# Editing a minibinder against a bacterial lactate/malate dehydrogenase C-terminal domain-containing protein

Target sequence: MAHKLSGWNRARIIGTGTLLDSARFRFLLSQHCGIDVHNIHAYILGEHGDSEVAAWSMTNIAGIPIDEYCPVCGRCNNWNAKRLEIEETVRNYAYHIINYKGATYYAISLVLVRIVGAILRNEMSVLIISSVLDGEYGLKDISLGVPCVISKKGIKYVLEAKLSQEELRALHNSASILKNVIKELEGSW

Starting binder: GPPFRLELTYRELDDDGNEIEVTVIIRNATEAELETPPSDADDSALIFDEHGRPLVQKIYRRKLN

Backbone model:
């Protein structure tokens, strides 16, 4: 596999990552907190599925960490339990078709349009997409959903967010699961 | 996975004010395209979907009169 991609610049190798998962996460938080989604900064990292990581340590409203915001909001009695409920909802939310601005789309088409649009416009925006890591988060030669700056050249930077120890361990677990799946697929040939 | 093809065409202005037609094609990558970027596109990327299936993104730019 690595030899097959040797002609490609690494910036041009892009996985769709956890972009939709992160969008759903922000939406659920906006509904929970009663704050418009554009003010919710929230991220799902890792491998899409059961091993994905909700990066609560990065989650904020106007720079206020969500753990400090939620006591002021007063909407929940047990924030720790609510975090787990929201995580489970994101992981279990499955959709193939989504509605956007009054039209119905395949989910993959909206992800691809978002990514290609960022490239075409040289947006320098941050998307949670999969990049082949080369030391970031202590990981190498694996592709996981992480914050990436997108330019006309593709993935310009992987942003190395400061995660809690628990979150970093979960991200490494996600990477290990993916590596084991790849190893099993290669062994079945 | 099922075959995939997405094609978008739109117009924009270049830095000199010329109208340009931009075409984007995203489709399943060929075996050759996994090894080497396609030479017929003005720009390209390899995109892997959530199932690990490779897609090639090709961008073409054509000046209009």
């Amino acid at each position: 596999m690595a030899h097959k991609l040797s002609g490609w610049n690494r910036a041009r190798i892009i996985g769709t990552g956890t972009l939709l998962d992160s969008a759903r996460f922000r939406f659920l938080l906006s509904q929970h907190c009663g704050i418009d989604v554009h003010n919710i900064h929230a991220y799902i990292l890792g491998e899409h599925g059961d091993s994905e990581v909700a990066a609560w340590s990065m989650t904020n409203i106007a720079g206020i960490p969500i753990d400090e915001y939620c006591p002021v909001c007063g909407r929940c009695n047990n924030w720790n339990a609510k975090r787990l409920e929201i995580e489970e909802t994101v992981r279990n939310y499955a959709y193939h078709i989504i509605n956007y601005k009054g039209a119905t789309y395949y989910a993959i088409s909206l992800v691809l349009v978002r990514i290609v649009g960022a490239i075409l416009r040289n947006e320098m925006s941050v998307l949670i997409i999969s990049s082949v890591l080369d030391g970031e988060y202590g990981l190498k030669d694996i592709s996981l959903g992480v914050p990436c700056v997108i330019s006309k050249k593709g993935i310009k930077y992987v942003l190395e967010a400061k995660l809690s120890q628990e979150e970093l361990r979960a991200l490494h677990n996600s990477a290990s699961i993916l590596k084991n799946v790849i190893k099993e697929l290669e062994g079945s040939w | 996975g099922p075959p995939f093809r997405l094609e978008l065409t739109y117009r924009e202005l270049d830095d000199d004010g010329n109208e340009i037609e931009v075409t984007v094609i995203i489709r399943n990558a060929t075996e050759a395209e996994l090894e080497t970027p396609p030479s017929d596109a003005d720009d390209s990327a390899l995109i892997f979907d959530e199932h690990g299936r490779p897609l090639v993104q090709k961008i073409y730019r054509r000046k209009l009169n």

All structures and binding effects described here are predicted by computation, and none has been measured.

## I26M and E31G

What happens when the starting binder takes I26M and E31G?

The mutant shows a large predicted loss and is set aside. Binder Ile26, in strand 2, rests on target Leu112, while Glu31, in the binder's helix, forms a salt bridge with target Lys4. Glycine cannot keep that bridge and tends to loosen helices, but the mutant has no reliable pose, so the cause stays open.

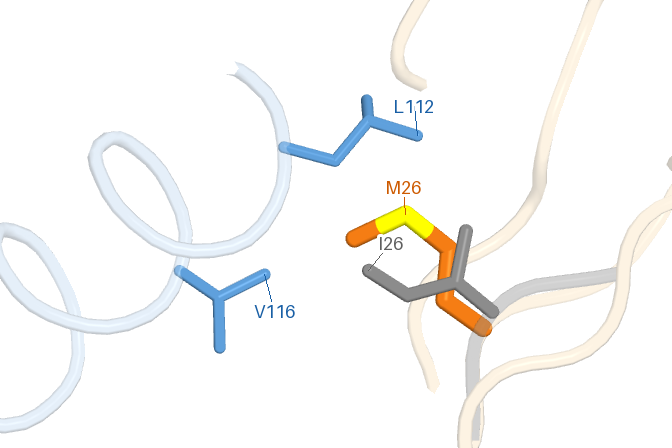
Close-up of I26M with target Leu112 and Val116, showing the old side chain in gray, the new one in orange and target residues in blue. These views use one predicted model apiece and draw its polar contacts as dashes; the text counts only contacts that most of the models share.

## E33D and S44K

How does the binder fare with E33D and S44K?

The pair is computed to be strongly unfavorable and is dropped. The binder's helical Glu33 makes a backbone hydrogen bond with target Trp8. Binder Ser44, in strand 3, lies against that tryptophan and has a backbone hydrogen bond with target Arg12. Lysine may sit poorly near the arginine's positive charge, though no dependable pose emerges to confirm this.

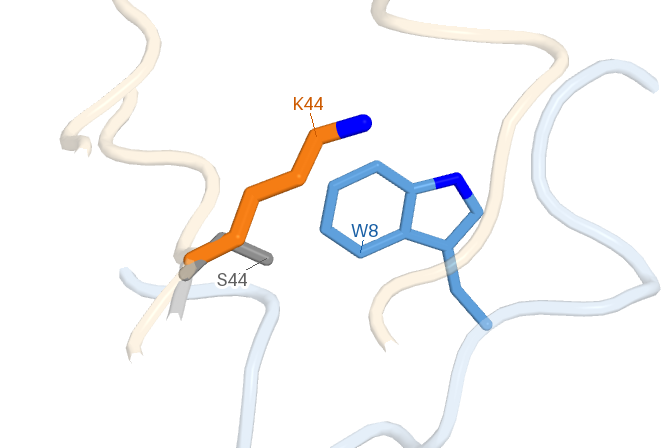
Close-up of S44K beside target Trp8.

## S44G and D49E

What do S44G and D49E do in strand 3?

They are predicted to diminish binding, and neither is kept. Binder Gly44 gives up serine's contact with target Trp8 and only grazes target Arg12. Binder residue 49 brushes target Thr16 and Ile108 as either acid. Glycine seems the likelier cause, since it removes a side chain and favors strands poorly.

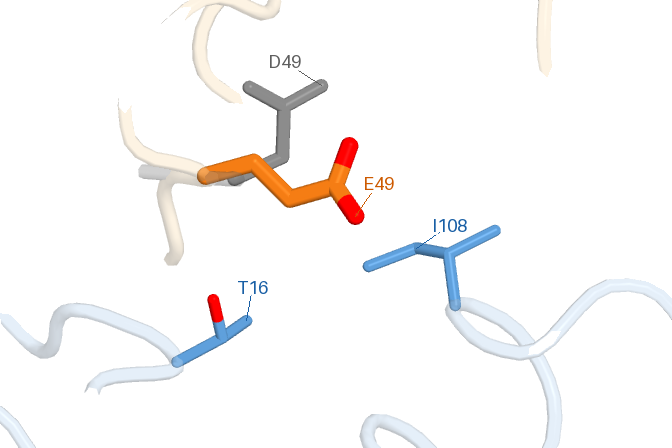
Close-up of D49E with target Thr16 and Ile108.

## S44V and V56I

What follows from S44V with V56I?

The result is a predicted gain, and this mutant becomes the working design. Binder Val44 stays against target Trp8, although the hydrogen bond with target Arg12 is absent in this model. In strand 4, binder Ile56 reaches the ring that valine only skimmed. Branched nonpolar side chains suit both strands and an aromatic neighbor, which may explain the pair's benefit.

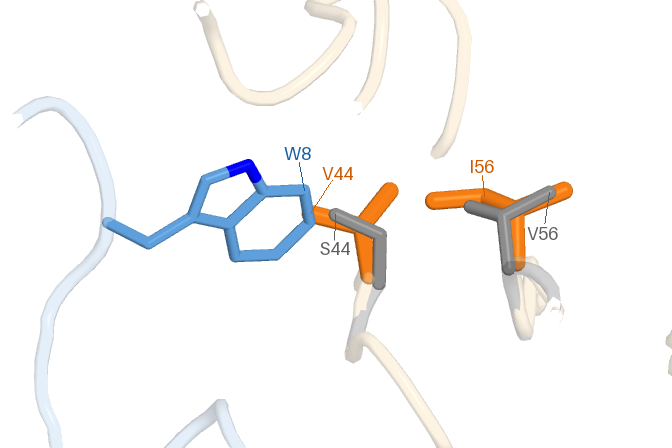
Close-up of S44V and V56I around target Trp8.

## L55N and I56L

How do L55N and I56L affect the working design?

Predicted binding falls sharply, so both are discarded. Binder Leu56 still meets target Trp8, but its strand 4 neighbor Asn55 loses leucine's hold on target Leu112. Binder Ile26 also shifts from Leu112 to target Val116. A polar amide is probably a poor partner for this hydrophobic helix face.

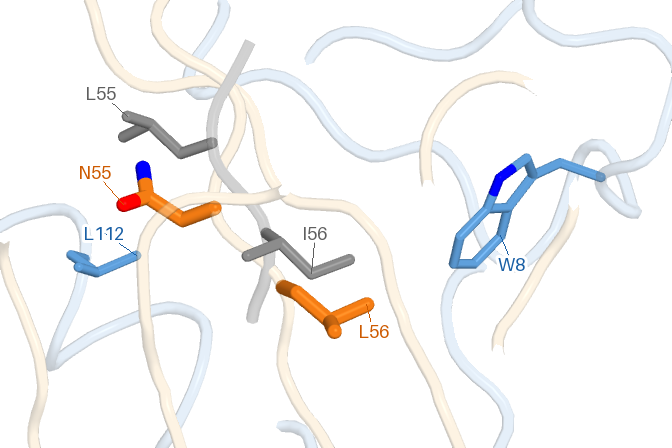
Close-up of I56L and L55N with target Trp8 and Leu112.

## V24Y, E33V and I47N

What comes of combining V24Y, E33V and I47N?

The trio brings a large predicted loss and is not carried forward. Binder Val24, in strand 2, covers target Val116 and Leu120, and binder Ile47, in strand 3, covers target Ile14 and Leu112. Binder Glu33 supplies its backbone hydrogen bond with target Trp8. Tyrosine could crowd the interface and asparagine could bury a polar group, but the mutant's placement is too uncertain to tell.

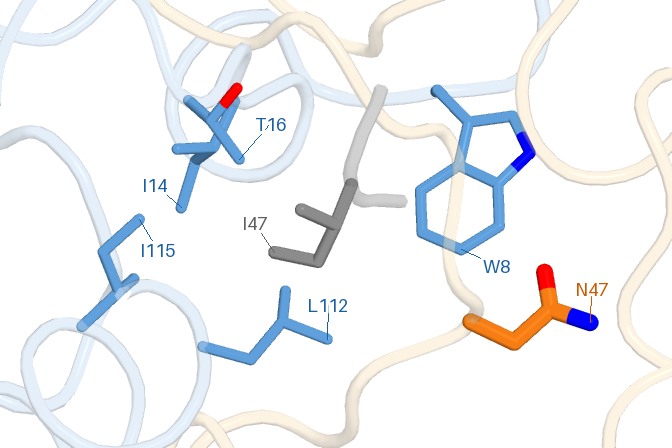
Close-up of I47N, laid onto the earlier design's pose, with target Trp8, Ile14, Thr16, Leu112 and Ile115.

## A45F and Q57A

Where do A45F and Q57A take the design?

Together they are predicted to boost binding, and both enter the working design. In strand 3, binder Ala45 hardly reaches the target, whereas Phe45 lies against target Arg12, Ile119, Lys153 and Gly154. In strand 4, Ala57 surrenders most of glutamine's contact with target Val116. The ring plausibly fills vacant space, though removing a polar group near the valine may also help.

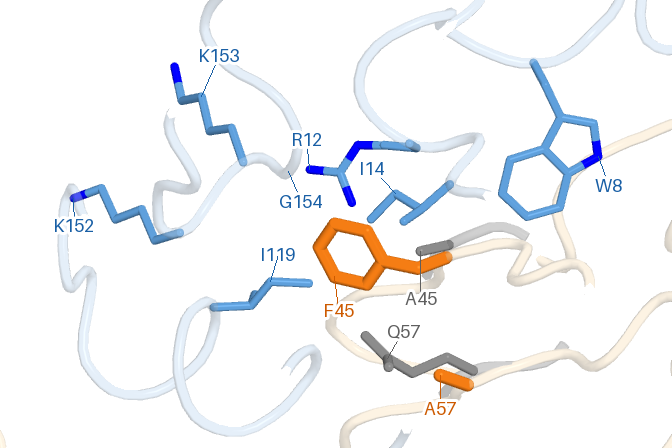
Close-up of A45F and Q57A with target residues including Arg12, Ile119, Lys153 and Gly154.

## L6M, T9R and E12L

What is the effect of L6M, T9R and E12L in strand 1?

The set is computed to be favorable, and all three join the working design. Binder Met6 settles on target Ser109 and Leu112, where leucine made only glancing contact with the helix. Binder Leu12 meets target Leu120, which glutamate did not, while residue 9 stays off the target either way. Binder Leu8 and Val22 also gain contacts with target Val113 and Leu120, respectively. Broader nonpolar coverage is the likely benefit, though no edit is isolated.

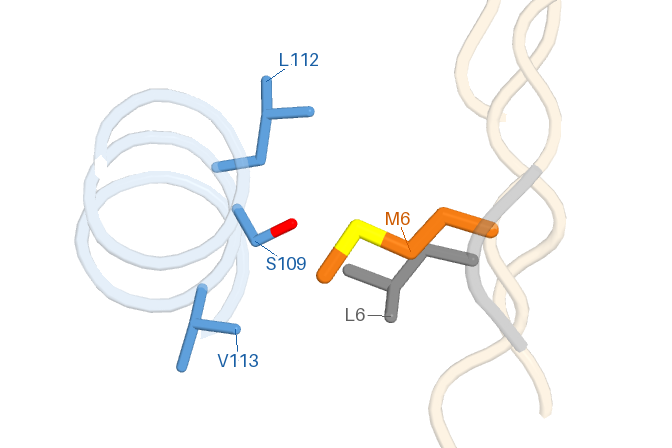
Close-up of L6M with target Ser109, Leu112 and Val113.

## Y10N and F45L

How does the design respond to Y10N and F45L?

Predicted binding is about the same, and the working design stands. In strand 1, binder Asn10 abandons tyrosine's contacts with target Val116, Gly117 and Leu120. Binder Leu45 keeps target Arg12 and Ile119 but no longer reaches Lys153 or Gly154. Neither ring appears essential here, perhaps because other binder residues still cover the helix.

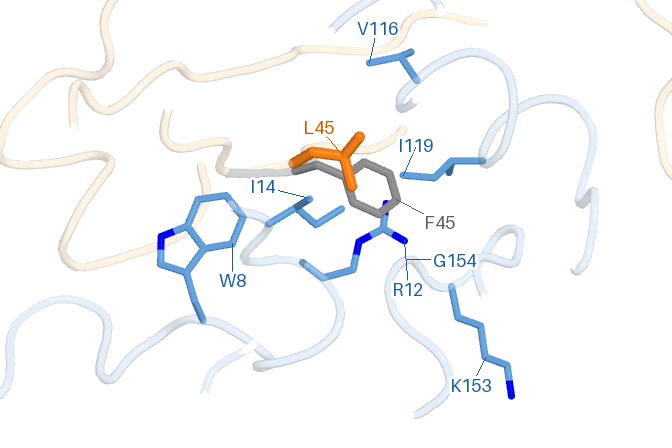
Close-up of F45L with target residues including Arg12, Ile119, Lys153 and Gly154.

## L8K and R61G

What do L8K and R61G change?

The computed effect is neutral, and they are left out. Binder Lys8, in strand 1, still touches target Val113 but lets go of Val116; its hydrocarbon stem may partly stand in for leucine. In strand 4, binder Arg61 only skims target Leu120, so glycine has little contact to forfeit.

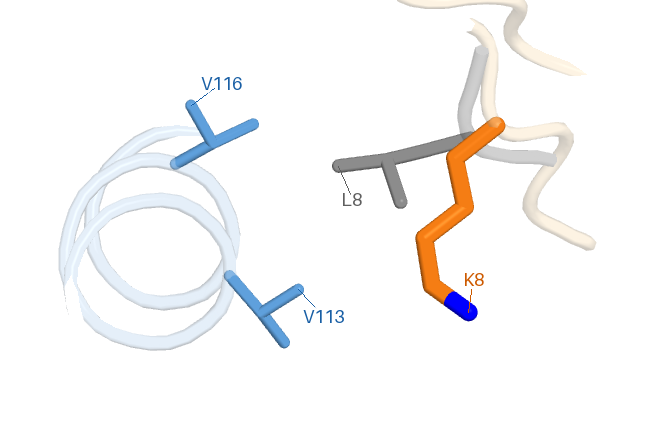
Close-up of L8K with target Val113 and Val116.

## E31D and E35N

What results from E31D and E35N in the binder's helix?

There is no clear predicted change, so the working design is retained. Binder Asp31 preserves the salt bridge with target Lys4, suggesting that either acid can serve. Binder Asn35 lacks the backbone hydrogen bond that Glu35 makes with target Gly7 and only brushes Lys4, at no evident cost.

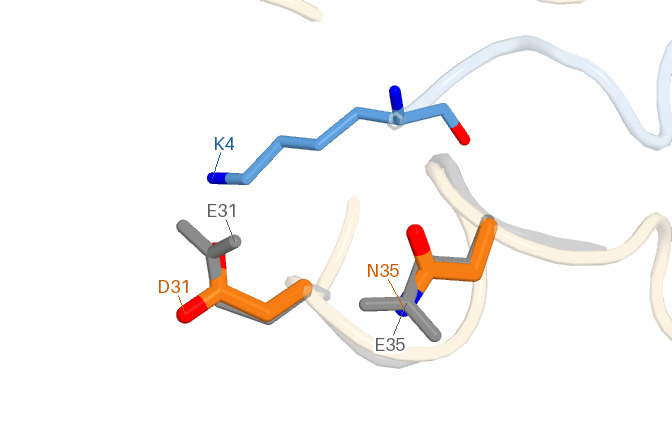
Close-up of E35N and E31D near target Lys4.

## D15I and E35I

How does isoleucine fare in D15I and E35I?

Modelled binding holds level, and neither edit is adopted. Binder Ile15, in a loop, loses aspartate's salt bridge with target Lys152, a pairing that may be worth little if exposed to water. Binder Ile35 keeps the backbone hydrogen bond with target Gly7, which needs no particular side chain.

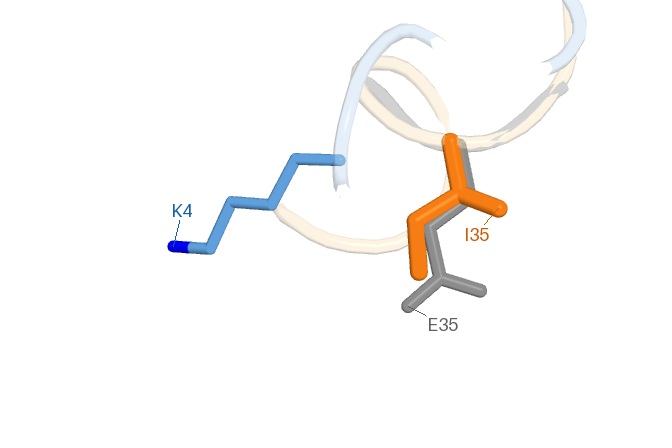
Close-up of E35I near target Lys4.

## L12I and L46E

What happens with L12I and L46E?

The pair is computed to make little difference and is not kept. Binder Ile12 has a lighter touch on target Leu120 than leucine does. In strand 3, binder Glu46 retains the contact with target Trp8 and the backbone hydrogen bonds with target Arg12 and Ile14, and it also meets target Ile13. Glutamate's methylene groups may supply enough nonpolar surface.

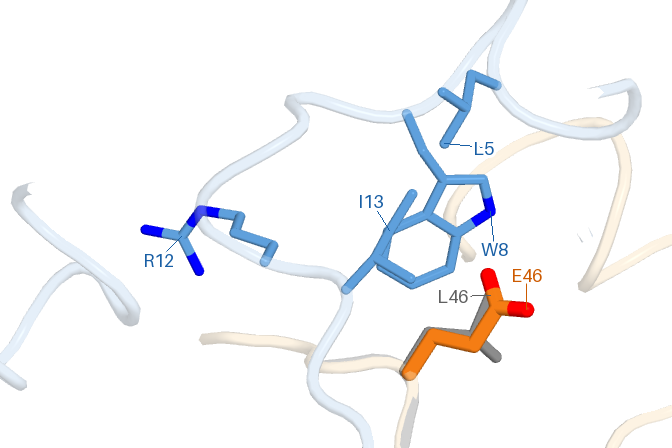
Close-up of L46E with target Leu5, Trp8, Arg12 and Ile13.

## F4K, D15Y and T36I

What do F4K, D15Y and T36I do together?

They give a predicted loss and are rejected. Binder Lys4, in strand 1, loses phenylalanine's contact with target Leu112. In the binder's loops, Tyr15 drops the bridge to target Lys152 and Ile36 loses a faint touch on target Trp8. Binder Asp43's salt bridge with target Arg12 also disappears. Since the earlier D15I mutant tolerates losing the Lys152 bridge, F4K is the stronger suspect.

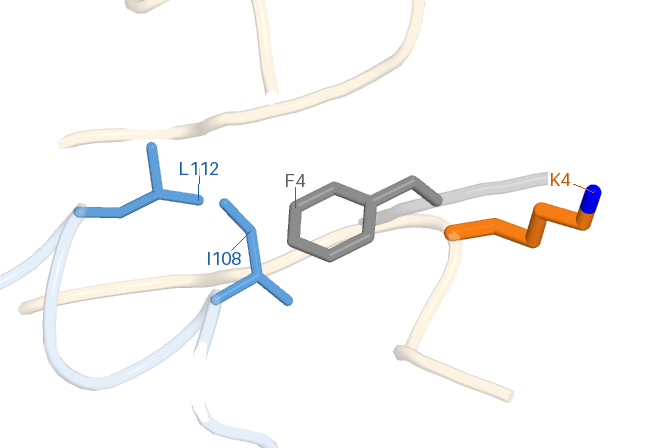
Close-up of F4K with target Ile108 and Leu112.

## L46G and I47Y

How does strand 3 take L46G and I47Y?

The combination is computed to be unfavorable, leaving the working design in place. Binder Gly46 keeps its backbone hydrogen bonds but loses target Trp8, as does binder Pro38. Binder Tyr47 adds target Ile14, Ile115 and Val116 to its contact with Leu112, while binder Leu55 comes off Leu112. Glycine may weaken the strand, or tyrosine may crowd its neighbors.

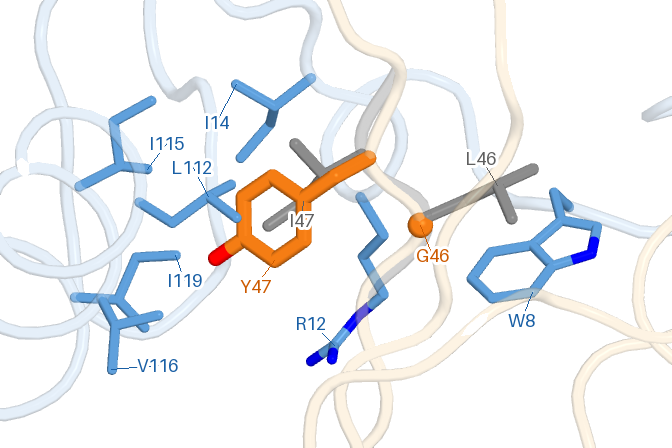
Close-up of I47Y and L46G with target residues including Trp8, Ile14, Leu112, Ile115 and Val116.

## T36N and I56V

What is the outcome of T36N with I56V?

Predicted binding scarcely moves, and the working design is unchanged. Binder Asn36 makes only light loop contact with target Gly7 and Trp8, much as threonine does with Trp8. Binder Val56 draws back from that ring, suggesting that isoleucine's extra reach is dispensable in this setting.

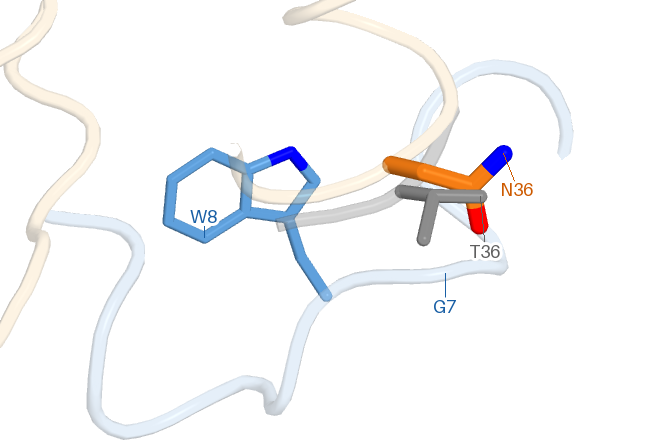
Close-up of T36N with target Gly7 and Trp8.

## T36I and F48W

What do T36I and F48W bring?

They yield neither a predicted gain nor a loss, and are passed over. Binder Ile36, like threonine, just grazes target Trp8. In strand 3, binder Trp48 trades target Ile13 for Met1 while keeping Leu5 and the backbone hydrogen bonds with target Ile14 and Thr16. Either aromatic ring seems to fit.

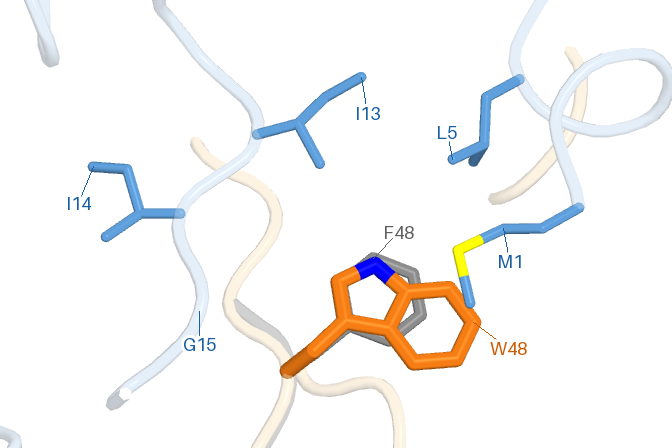
Close-up of F48W with target Met1, Leu5, Ile13, Ile14 and Gly15.

## I26Q and I59S

How do I26Q and I59S affect the interface?

They are predicted to diminish binding greatly and are dropped. Binder Gln26 loses isoleucine's contact with target Leu112, and Ser59, in strand 4, loses target Leu120. The binder shifts position, breaking hydrogen bonds with target Gly7 and Trp8 and the salt bridge with target Arg12. These nonpolar contacts probably help seat the whole sheet.

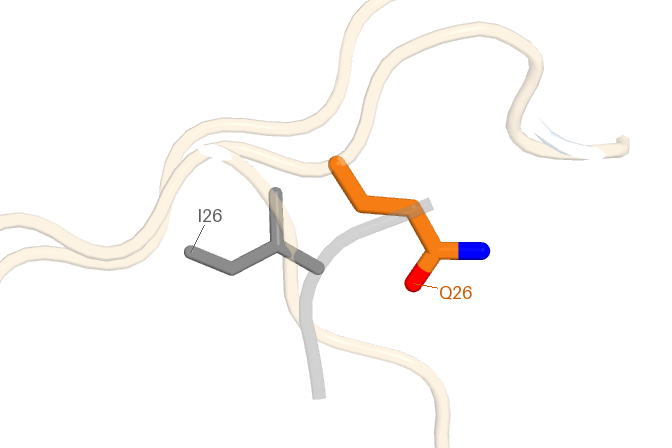
Close-up of I26Q, with the old binder laid onto the new pose and no target residue near enough to draw.

## The resulting design

The best design overall carries L6M, T9R, E12L, S44V, A45F, V56I and Q57A. It shows a large predicted gain over the start, and its interface is modelled with confidence.

Final binder: GPPFRMELRYRLLDDDGNEIEVTVIIRNATEAELETPPSDADDVFLIFDEHGRPLIAKIYRRKLN

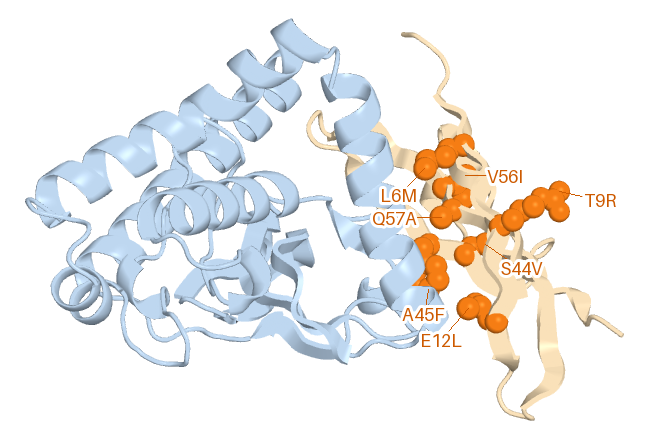
The whole final complex, with the target in pale blue, the binder in pale orange and side chains that differ from the start as orange spheres.

## What does this target want from a binder?

The predictions favor broad nonpolar coverage of the target helix bearing Leu112, Val116 and Leu120. Binder Phe4, Met6, Ile26, Ile47 and Leu55 surround Leu112, while binder Leu8, Tyr10, Leu12, Val22, Val24 and Ile59 cover the rest of that face.

They also favor a binder strand paired with the target's backbone, through positions 46 and 48. Along it, the modelled preferences are valine at 44 against target Trp8, a sizable hydrophobic residue at 45 toward target Ile119, and an aromatic ring at 48. Acids at binder positions 31 and 43 complement target Lys4 and Arg12, while positions 15, 35 and 36 appear permissive.

The predictions argue against polar or charged replacements at binder positions 4, 26, 47, 55 and 59, glycine at 44 or 46, and lysine at 44. Each of these edits comes with others, so these cautions remain inferences.